# Swapping antibody side chains against an HMA domain-containing protein

The target is an HMA domain-containing protein from Agromyces.

Target sequence: MCGGGGHGAASETVFRDGTGSSGAPRARARVLAELPDAVVAEYDLTGLTCDNCVRHVTEEFVSLDGVQTVDVRLVVGGVSTVRVKADELLDPTAVAAAVDEAGYVLA

Starting antibody Fv, with each chain numbered sequentially: VH: EVQLEESGPELVKPGASVKISCKASGYNISDYEMNWLRQKPGQGLEWIGWVLDDWTSYNEKFKDKATLTADTSSSIVYMHLSSLTSDDNAVYFCTRSDSYTALAYWGEGTLLTVSS VL: DILMTQTPLSLPVSLGDQASISCRSSQSVTSKNGKIFLEWYLQKPGQSPTLLIYKGSTRASGVPDRFSGSGSGTDFTLKISRVEAEDLGVYYCFQTLFTPWTFGAGTKLEVK

Folding the sequences together gives this model.
């Protein structure tokens, strides 16, 4: 069983495109494709340690509006990647909140 | 009209590799994931993985067995199966996803027979 | 891996009867906001499977309204209100919430 679940210390800083500024946390997306019916983007996360962590992240991302599928590539002890296919590019603030709710950190 | 045309039956010896193809028409294969599935004789269905351009998602069970690739210019996706044994005897299906439907369109299946 | 358990594995019916097929998942395949990642497929003898239901209850194009899907969370049901000969074959449920995507073992619908 993976260690512990989420921990409460999910403080993070997220840069906006262009100049960095402090404000509501915003996820930085790597847009991979813009398809006729979807946008595919990636988000880098740290803190994932096992399949239970993958499940929690998946649950939070699929609950965002317009998400079609979520695929998580787990890298224990490093940077894990969440690939999201959605109707349109997700709201960066909503993504940041989802990652925080799952108990992990945007990289 | 979306059509998926799989390569014909394969008869191979144990230890060999095979590359099964799925030619797509009626759409651009860069727009939707193409899945591969396995159905052993008299058994149910197993999801192997999908490919979209150079992105893949694999069932961990198959990651050392199957490699999925796509050739956008020819509209063909491939599944390479390595180190074949009789456990790999099956019909293999290619399928195309849709936005909210994982396996919306199906090929007719490719029979693979591994015999010593 | 999410285990998908279908019951029954074999369902003999008389034509014209109602048929009901259950699918239970080992974990919820419904998101917090109510999205359902559950699909139903029919494989007729000697053919490739075809999509019947997605999102738990939405019929695919061309699927007759005698087919209906219901359920949420871990418990799902496919009903056929009046079985016709063309409905015979093996029915599979399939979840797409968590990788690897997984099928149930199938339910064979056959004439008594």
């Amino acid at each position: 069983m993976c260690g512990g679940g989420g921990h409460g210390a999910a403080s993070e800083t997220v840069f906006r495109d262009g100049t960095g500024s402090s404000g509501a946390p915003r996820a930085r997306a790597r847009v991979l494709a813009e398809l006729p019916d979807a946008v595919v983007a990636e988000y880098d996360l740290t803190g994932l340690t096992c399949d239970n962590c993958v499940r929690h992240v998946t649950e939070e991302f699929v609950s965002l509006d317009g998400v079609q599928t979520v695929d998580v590539r787990l890298v224990v002890g490093g940077v894990s990647t969440v690939r999201v296919k959605a109707d349109e590019l997700l709201d960066p603030t909503a993504v940041a909140a989802a990652v925080d709710e799952a108990g992990y950190v945007l990289a | 009209e979306v059509q998926l045309e799989e390569s014909g039956p394969e008869l191979v010896k144990p230890g060999a590799s095979v590359k099964i193809s799925c030619k797509a028409s009626g759409y651009n294969i860069s727009d939707y994931e193409m899945n591969w599935l396995r159905q052993k004789p008299g058994q149910g269905l197993e999801w192997i993985g999908w490919v979209l351009d150079d992105w893949t998602s694999y069932n961990e069970k198959f990651k050392d067995k199957a490699t999925l690739t796509a050739d956008t210019s020819s509209s063909i996706v491939y599944m390479h199966l390595s180190s074949l044994t009789s456990d790999d005897n099956a019909v293999y299906f290619c399928t195309r996803s849709d936005s909210y439907t994982a396996l919306a369109y199906w090929g007719e299946g490719t029979l693979l027979t591994v015999s010593s | 891996d999410i285990l998908m358990t279908q019951t029954p594995l074999s369902l003999p019916v008389s034509l014209g009867d109602q048929a009901s097929i259950s699918c239970r998942s080992s974990q919820s395949v419904t998101s917090k906001n109510g999205k359902i990642f559950l699909e139903w497929y029919l494989q007729k003898p000697g053919q490739s499977p075809t999509l019947l239901i997605y999102k738990g209850s939405t019929r695919a194009s061309g699927v007759p309204d005698r087919f209906s899907g219901s359920g949420s969370g871990t418990d799902f049901t496919l009903k056929i209100s009046r079985v016709e000969a063309e409905d015979l074959g093996v029915y599979y449920c399939f979840q797409t919430l968590f990788t690897p995507w997984t099928f149930g073992a199938g339910t064979k619908l056959e004439v008594k």

Every structure and binding verdict here is computed, and none has been measured.

## The heavy chain near the target's Pro36

Heavy Asp31 rests against the target's Pro36. What does D31H do?

Prediction: The modelled interaction gets stronger, and this candidate becomes the incumbent. His31 keeps the Pro36 contact, while heavy Glu33 gains a salt bridge to target Arg83 and light Lys32 settles against target Ser63. A largely neutral ring may suit proline better than a carboxylate does.

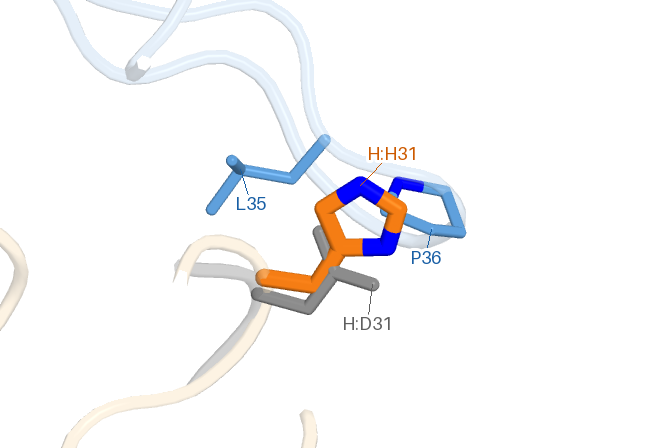
Heavy D31H beside Leu35 and Pro36, with the old side chain gray, the new one orange and target residues blue. Only one of the repeated predictions is pictured each time, with dashes for its possible hydrogen bonds; the text goes by what most predictions agree on, which may be fewer bonds.

Heavy His31 now lies on Pro36. How does H31F compare?

Prediction: The candidate is far less likely to bind, by the model. Phe31 touches both Pro36 and target Leu35, but heavy Trp50 loses Arg83. Extra hydrophobic contact appears not to be enough here.

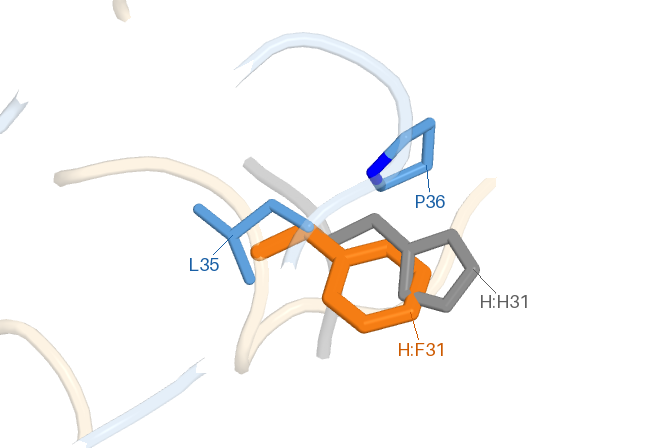
Heavy H31F near target Leu35 and Pro36.

What about heavy H31Y, again at Pro36, together with heavy Y100D? Tyr100 touches target Gln68 and hydrogen-bonds to target Asp87.

Prediction: The predicted effect is negative. Tyr31 reaches Leu35 and Pro36, but Asp100 holds no steady contact. A negative charge near Asp87 may be unwelcome, though the pair does not isolate the cause.

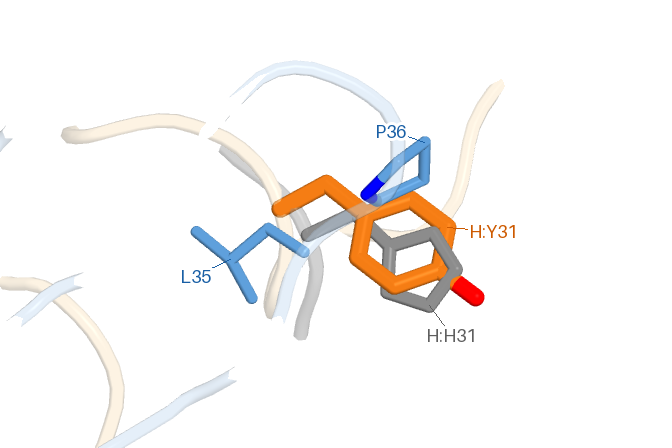
Heavy H31Y near target Leu35 and Pro36.

Suppose heavy H31Y comes instead with heavy D53N, where Asp53 has no steady target contact. What then?

Prediction: The model sees little difference, so the incumbent stays. Tyr31 again touches Leu35 and Pro36, Asn53 makes no lasting contact, and light Gln27 meets target Arg55. This points toward Y100D as the previous candidate's problem, unless D53N offsets a cost of the tyrosine.

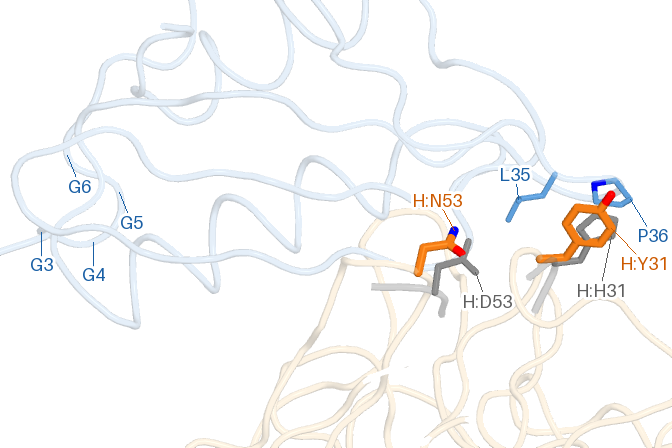
Heavy H31Y and D53N, with target Gly3 to Gly6, Leu35 and Pro36.

What if heavy H31V puts a small, branched side chain where histidine meets Pro36?

Prediction: The modelled interaction weakens. Val31 keeps Pro36 and heavy Ser99 gains a hydrogen bond to target Asp37, but heavy Glu33 and Trp50 both lose Arg83. Taken together, the swaps suggest that position 31 prefers a ring with some polarity.

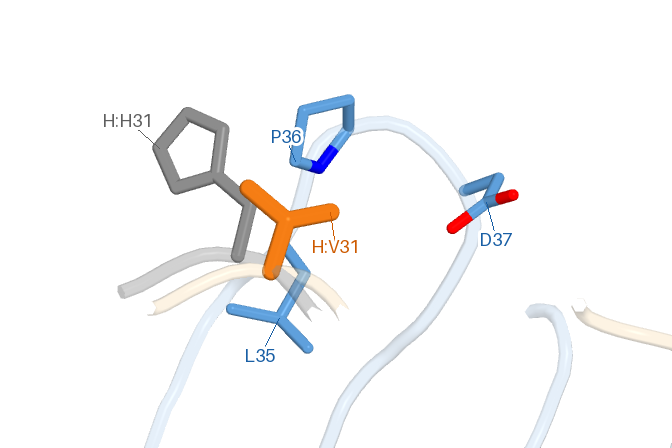
Heavy H31V with target Leu35, Pro36 and Asp37.

## Around the target's Val62 and Leu35

Light Leu97 sits against target Val62, while light Trp101 has no steady target contact. How do L97F and W101N fare together?

Prediction: Binding is less likely, by the model. Phe97 lies on target Glu59 instead of Val62, and Asn101 holds no contact. The antibody shifts, heavy His31 leaves Pro36, and heavy Glu33 trades its Arg83 salt bridge for an awkward place near the like-charged target Asp71. Either swap could cause the movement.

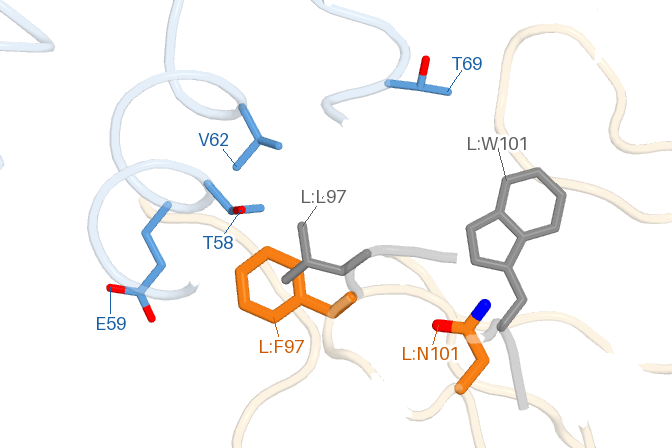
Light L97F and W101N, with target Thr58, Glu59, Val62 and Thr69.

Heavy Leu52 grazes Arg83, and light Ser31 touches Val62. What follows from heavy L52F plus light S31Y?

Prediction: The predicted effect is strongly negative. The model cannot place the antibody with confidence, so no new contacts can be trusted. Crowding by either ring is only a guess.

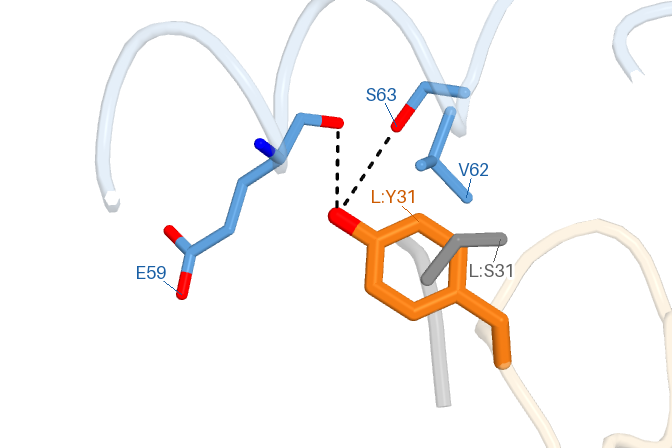
Light S31Y near target Glu59, Val62 and Ser63.

Heavy Trp50 leans on Arg83. What happens when heavy W50Y accompanies light S31W, at the serine beside Val62?

Prediction: The modelled interaction gets much weaker. Tyr50 hydrogen-bonds to Asp71, and Trp31 spreads over target Glu59, Val62 and Ser63, adding hydrogen bonds. However, light Lys32 loses its salt bridge to target Glu60 and its backbone bond to Ser63, and heavy His31 leaves Pro36. The new contacts may displace more valuable ones.

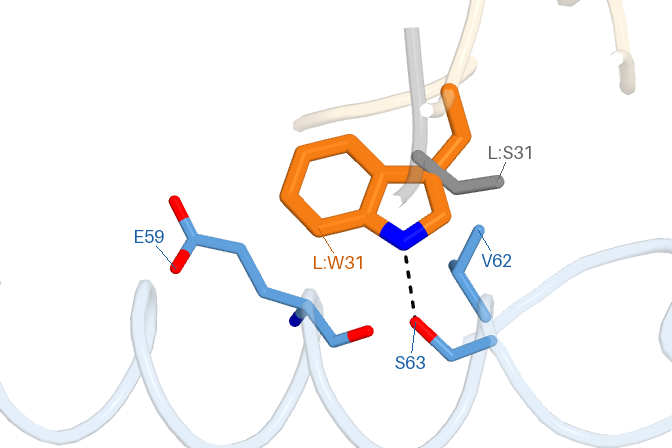
Light S31W with target Glu59, Val62 and Ser63.

Heavy Ser30 only brushes Leu35. What does S30F make of that position?

Prediction: This candidate is less likely to bind, by the model. Phe30 hardly touches Leu35 either, and light Lys32 loses its packing against Ser63. The ring apparently adds hydrophobic surface with little to cover it.

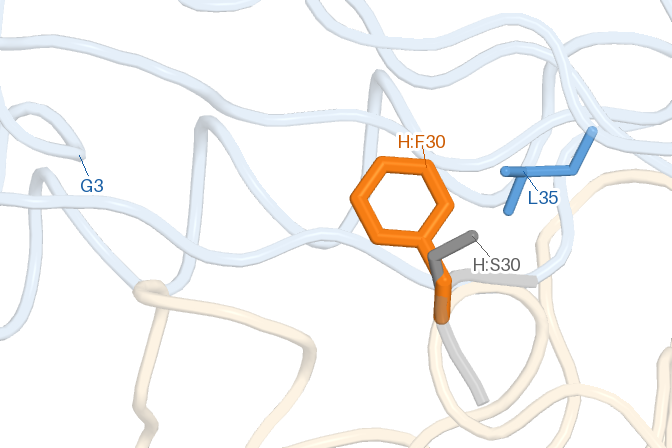
Heavy S30F with target Gly3 and Leu35.

## Heavy CDR-H3 and the light loops

Heavy Tyr100 contacts Gln68 and Asp87, while heavy Thr101 has no steady partner. What do Y100N and T101N do as a pair?

Prediction: The predicted effect is positive, and both swaps enter the incumbent. Asn100 gives up the tyrosine's contacts, but Asn101 hydrogen-bonds to target Gln68 and Lys85 and packs against Thr69 and Lys85. Heavy Ser99 also meets Asp37. An amide can both donate and accept hydrogen bonds, which plausibly suits these polar strands, although neither swap is tested alone.

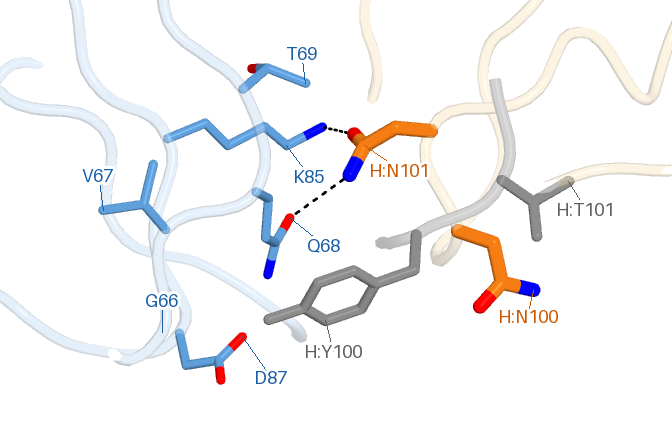
Heavy Y100N and T101N beside target Gly66 to Thr69, Lys85 and Asp87.

Light Asn33 touches Ser63 and hydrogen-bonds to its backbone, and light Phe98 covers target Arg55 and Thr58. How does N33S with F98M turn out?

Prediction: The model finds binding far less likely. Both new residues keep their predecessors' partners, so local contacts do not explain the drop. Across the interface, heavy Asn101 loses Thr69 and bonds to Gln68's backbone instead of its side chain, which may contribute.

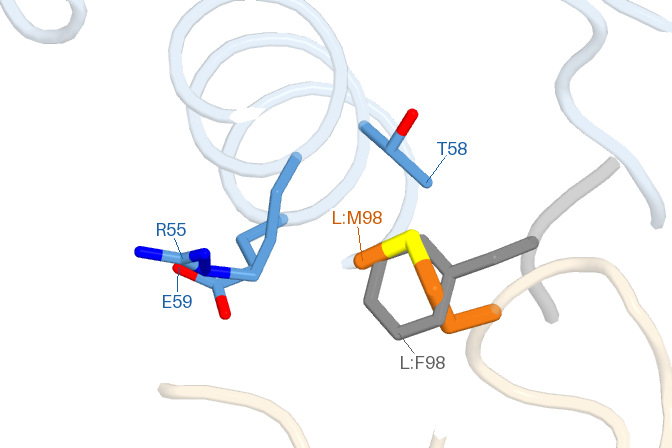
Light F98M with target Arg55, Thr58 and Glu59.

Heavy Asn101 engages Gln68, Thr69 and Lys85. What is the effect of N101D alone?

Prediction: The modelled interaction weakens sharply. Asp101 keeps only Thr69 and forms no salt bridge with Lys85, and heavy Ser99 loses Asp37. Since aspartate and asparagine are nearly the same shape, the likely cause is the lost hydrogen-bond donor or the added charge on an already acidic target.

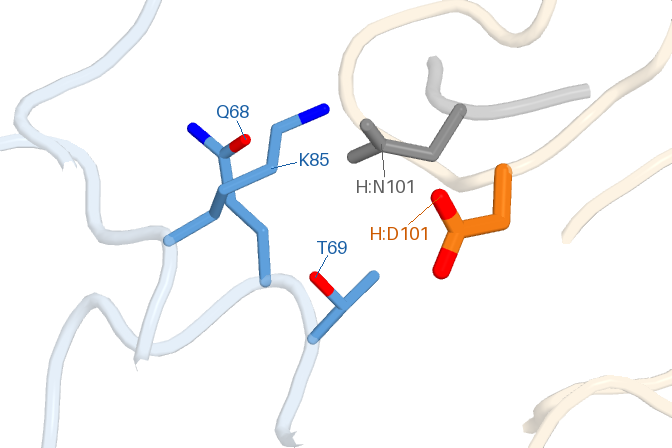
Heavy N101D with target Gln68, Thr69 and Lys85.

Neither heavy Asp53 nor light Thr58 has a steady target contact. What comes of heavy D53S with light T58N?

Prediction: Binding becomes more likely, by the model, and both swaps are carried forward. Neither new residue makes a lasting contact, so the contacts leave the gain unexplained. Shedding negative charge might help, but the earlier candidate containing D53N shows no net benefit.

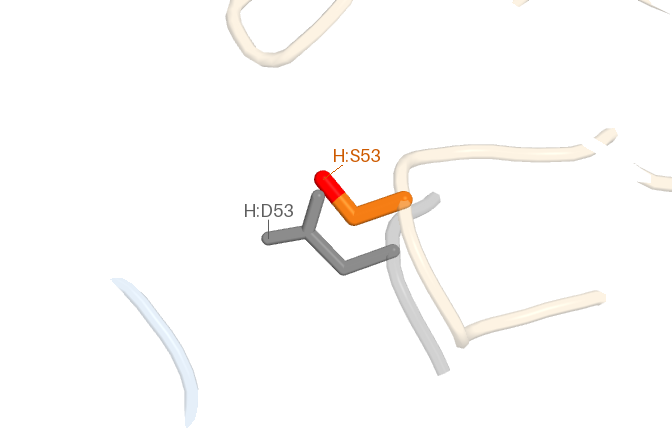
Heavy D53S, with no target residue near enough to draw.

Light Leu97 rests on Val62, and light Thr99 just reaches Asp71. What about L97G with T99Q?

Prediction: The predicted effect is negative. Gln99 packs against Asp71 and hydrogen-bonds to it, but Gly97 only skims target Thr58 and Val62. Losing leucine's hydrophobic contact may outweigh the new bond.

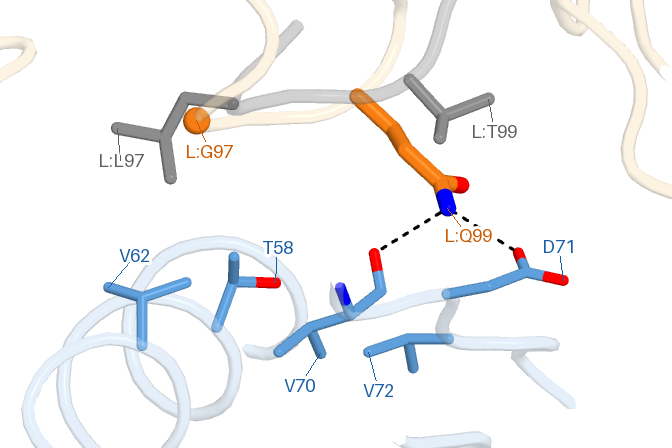
Light L97G and T99Q, with target Thr58, Val62 and Val70 to Val72.

Heavy Asp98 has no steady partner, and light Thr99 grazes Asp71. How does heavy D98N with light T99S compare?

Prediction: The modelled interaction is about unchanged, and the incumbent stands. Asn98 holds no contact and Ser99 still grazes Asp71, as might be expected of conservative swaps at the margins.

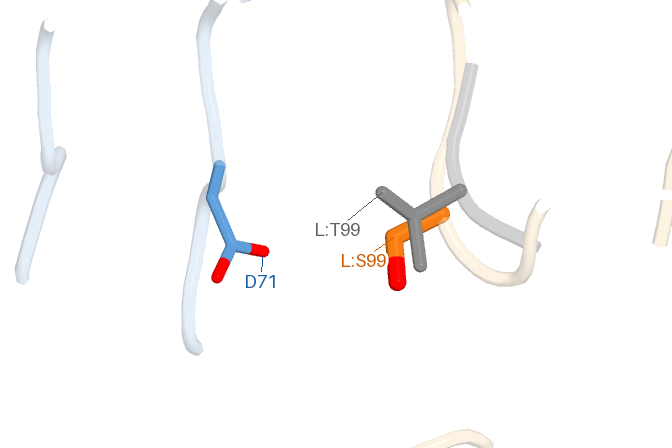
Light T99S near target Asp71.

Heavy Asn101 contacts Gln68, Thr69 and Lys85, while light Ser31 brushes Val62 and Ser63. What does heavy N101D do alongside light S31H?

Prediction: The predicted effect is strongly negative, and the model finds no reliable placement for the antibody. N101D already fares badly alone and could account for this, leaving the histidine's role unclear.

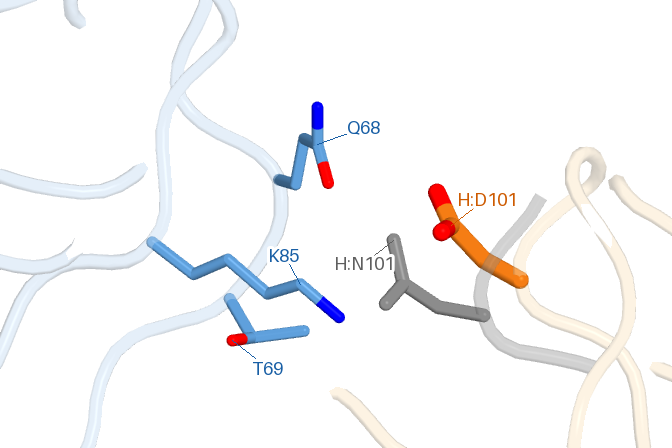
Heavy N101D laid onto the incumbent's pose, with target Gln68, Thr69 and Lys85.

## The interface as a whole

The best design carries heavy D31H, D53S, Y100N and T101N, plus light T58N. By the model, it is far more likely to bind than the starting antibody, and its interface is confidently placed.

Final sequence: VH: EVQLEESGPELVKPGASVKISCKASGYNISHYEMNWLRQKPGQGLEWIGWVLSDWTSYNEKFKDKATLTADTSSSIVYMHLSSLTSDDNAVYFCTRSDSNNALAYWGEGTLLTVSS VL: DILMTQTPLSLPVSLGDQASISCRSSQSVTSKNGKIFLEWYLQKPGQSPTLLIYKGSNRASGVPDRFSGSGSGTDFTLKISRVEAEDLGVYYCFQTLFTPWTFGAGTKLEVK

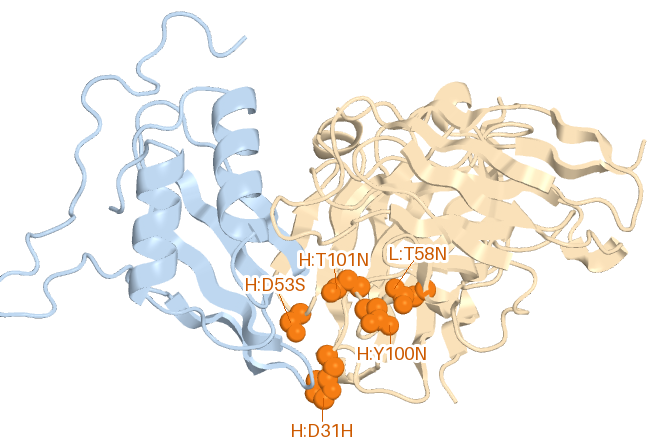
The final complex, with the target pale blue, the antibody pale orange and the changed side chains as orange spheres.

On the heavy chain, the predictions favor histidine at 31 against the target's Pro36, and a neutral amide at 101 among Gln68, Thr69 and Lys85. The modelled interface also rests on heavy residues never swapped: acidic Glu33 pairs with Lys85, aromatic Trp55 covers Leu32 and Arg83, and Thr56 and Ser57 hydrogen-bond to Arg83 and Asp71, respectively.

On the light chain, they favor keeping Phe37 and Leu97 against the target's Val62, and Phe98 over Arg55, Thr58 and Glu59. Light Lys32 supplies a positive charge for Glu60, while light Asn33 and Lys35 donate hydrogen bonds to the target backbone around Val62 to Val67.

The predictions argue against aspartate at heavy 101, phenylalanine at heavy 30 or 31, and valine at heavy 31. Aspartate at heavy 100 and rings at light 31 also look risky, though they appear only in paired swaps. Added contacts are no guarantee, since several candidates gain them while losing established ones and end up with weaker predicted binding.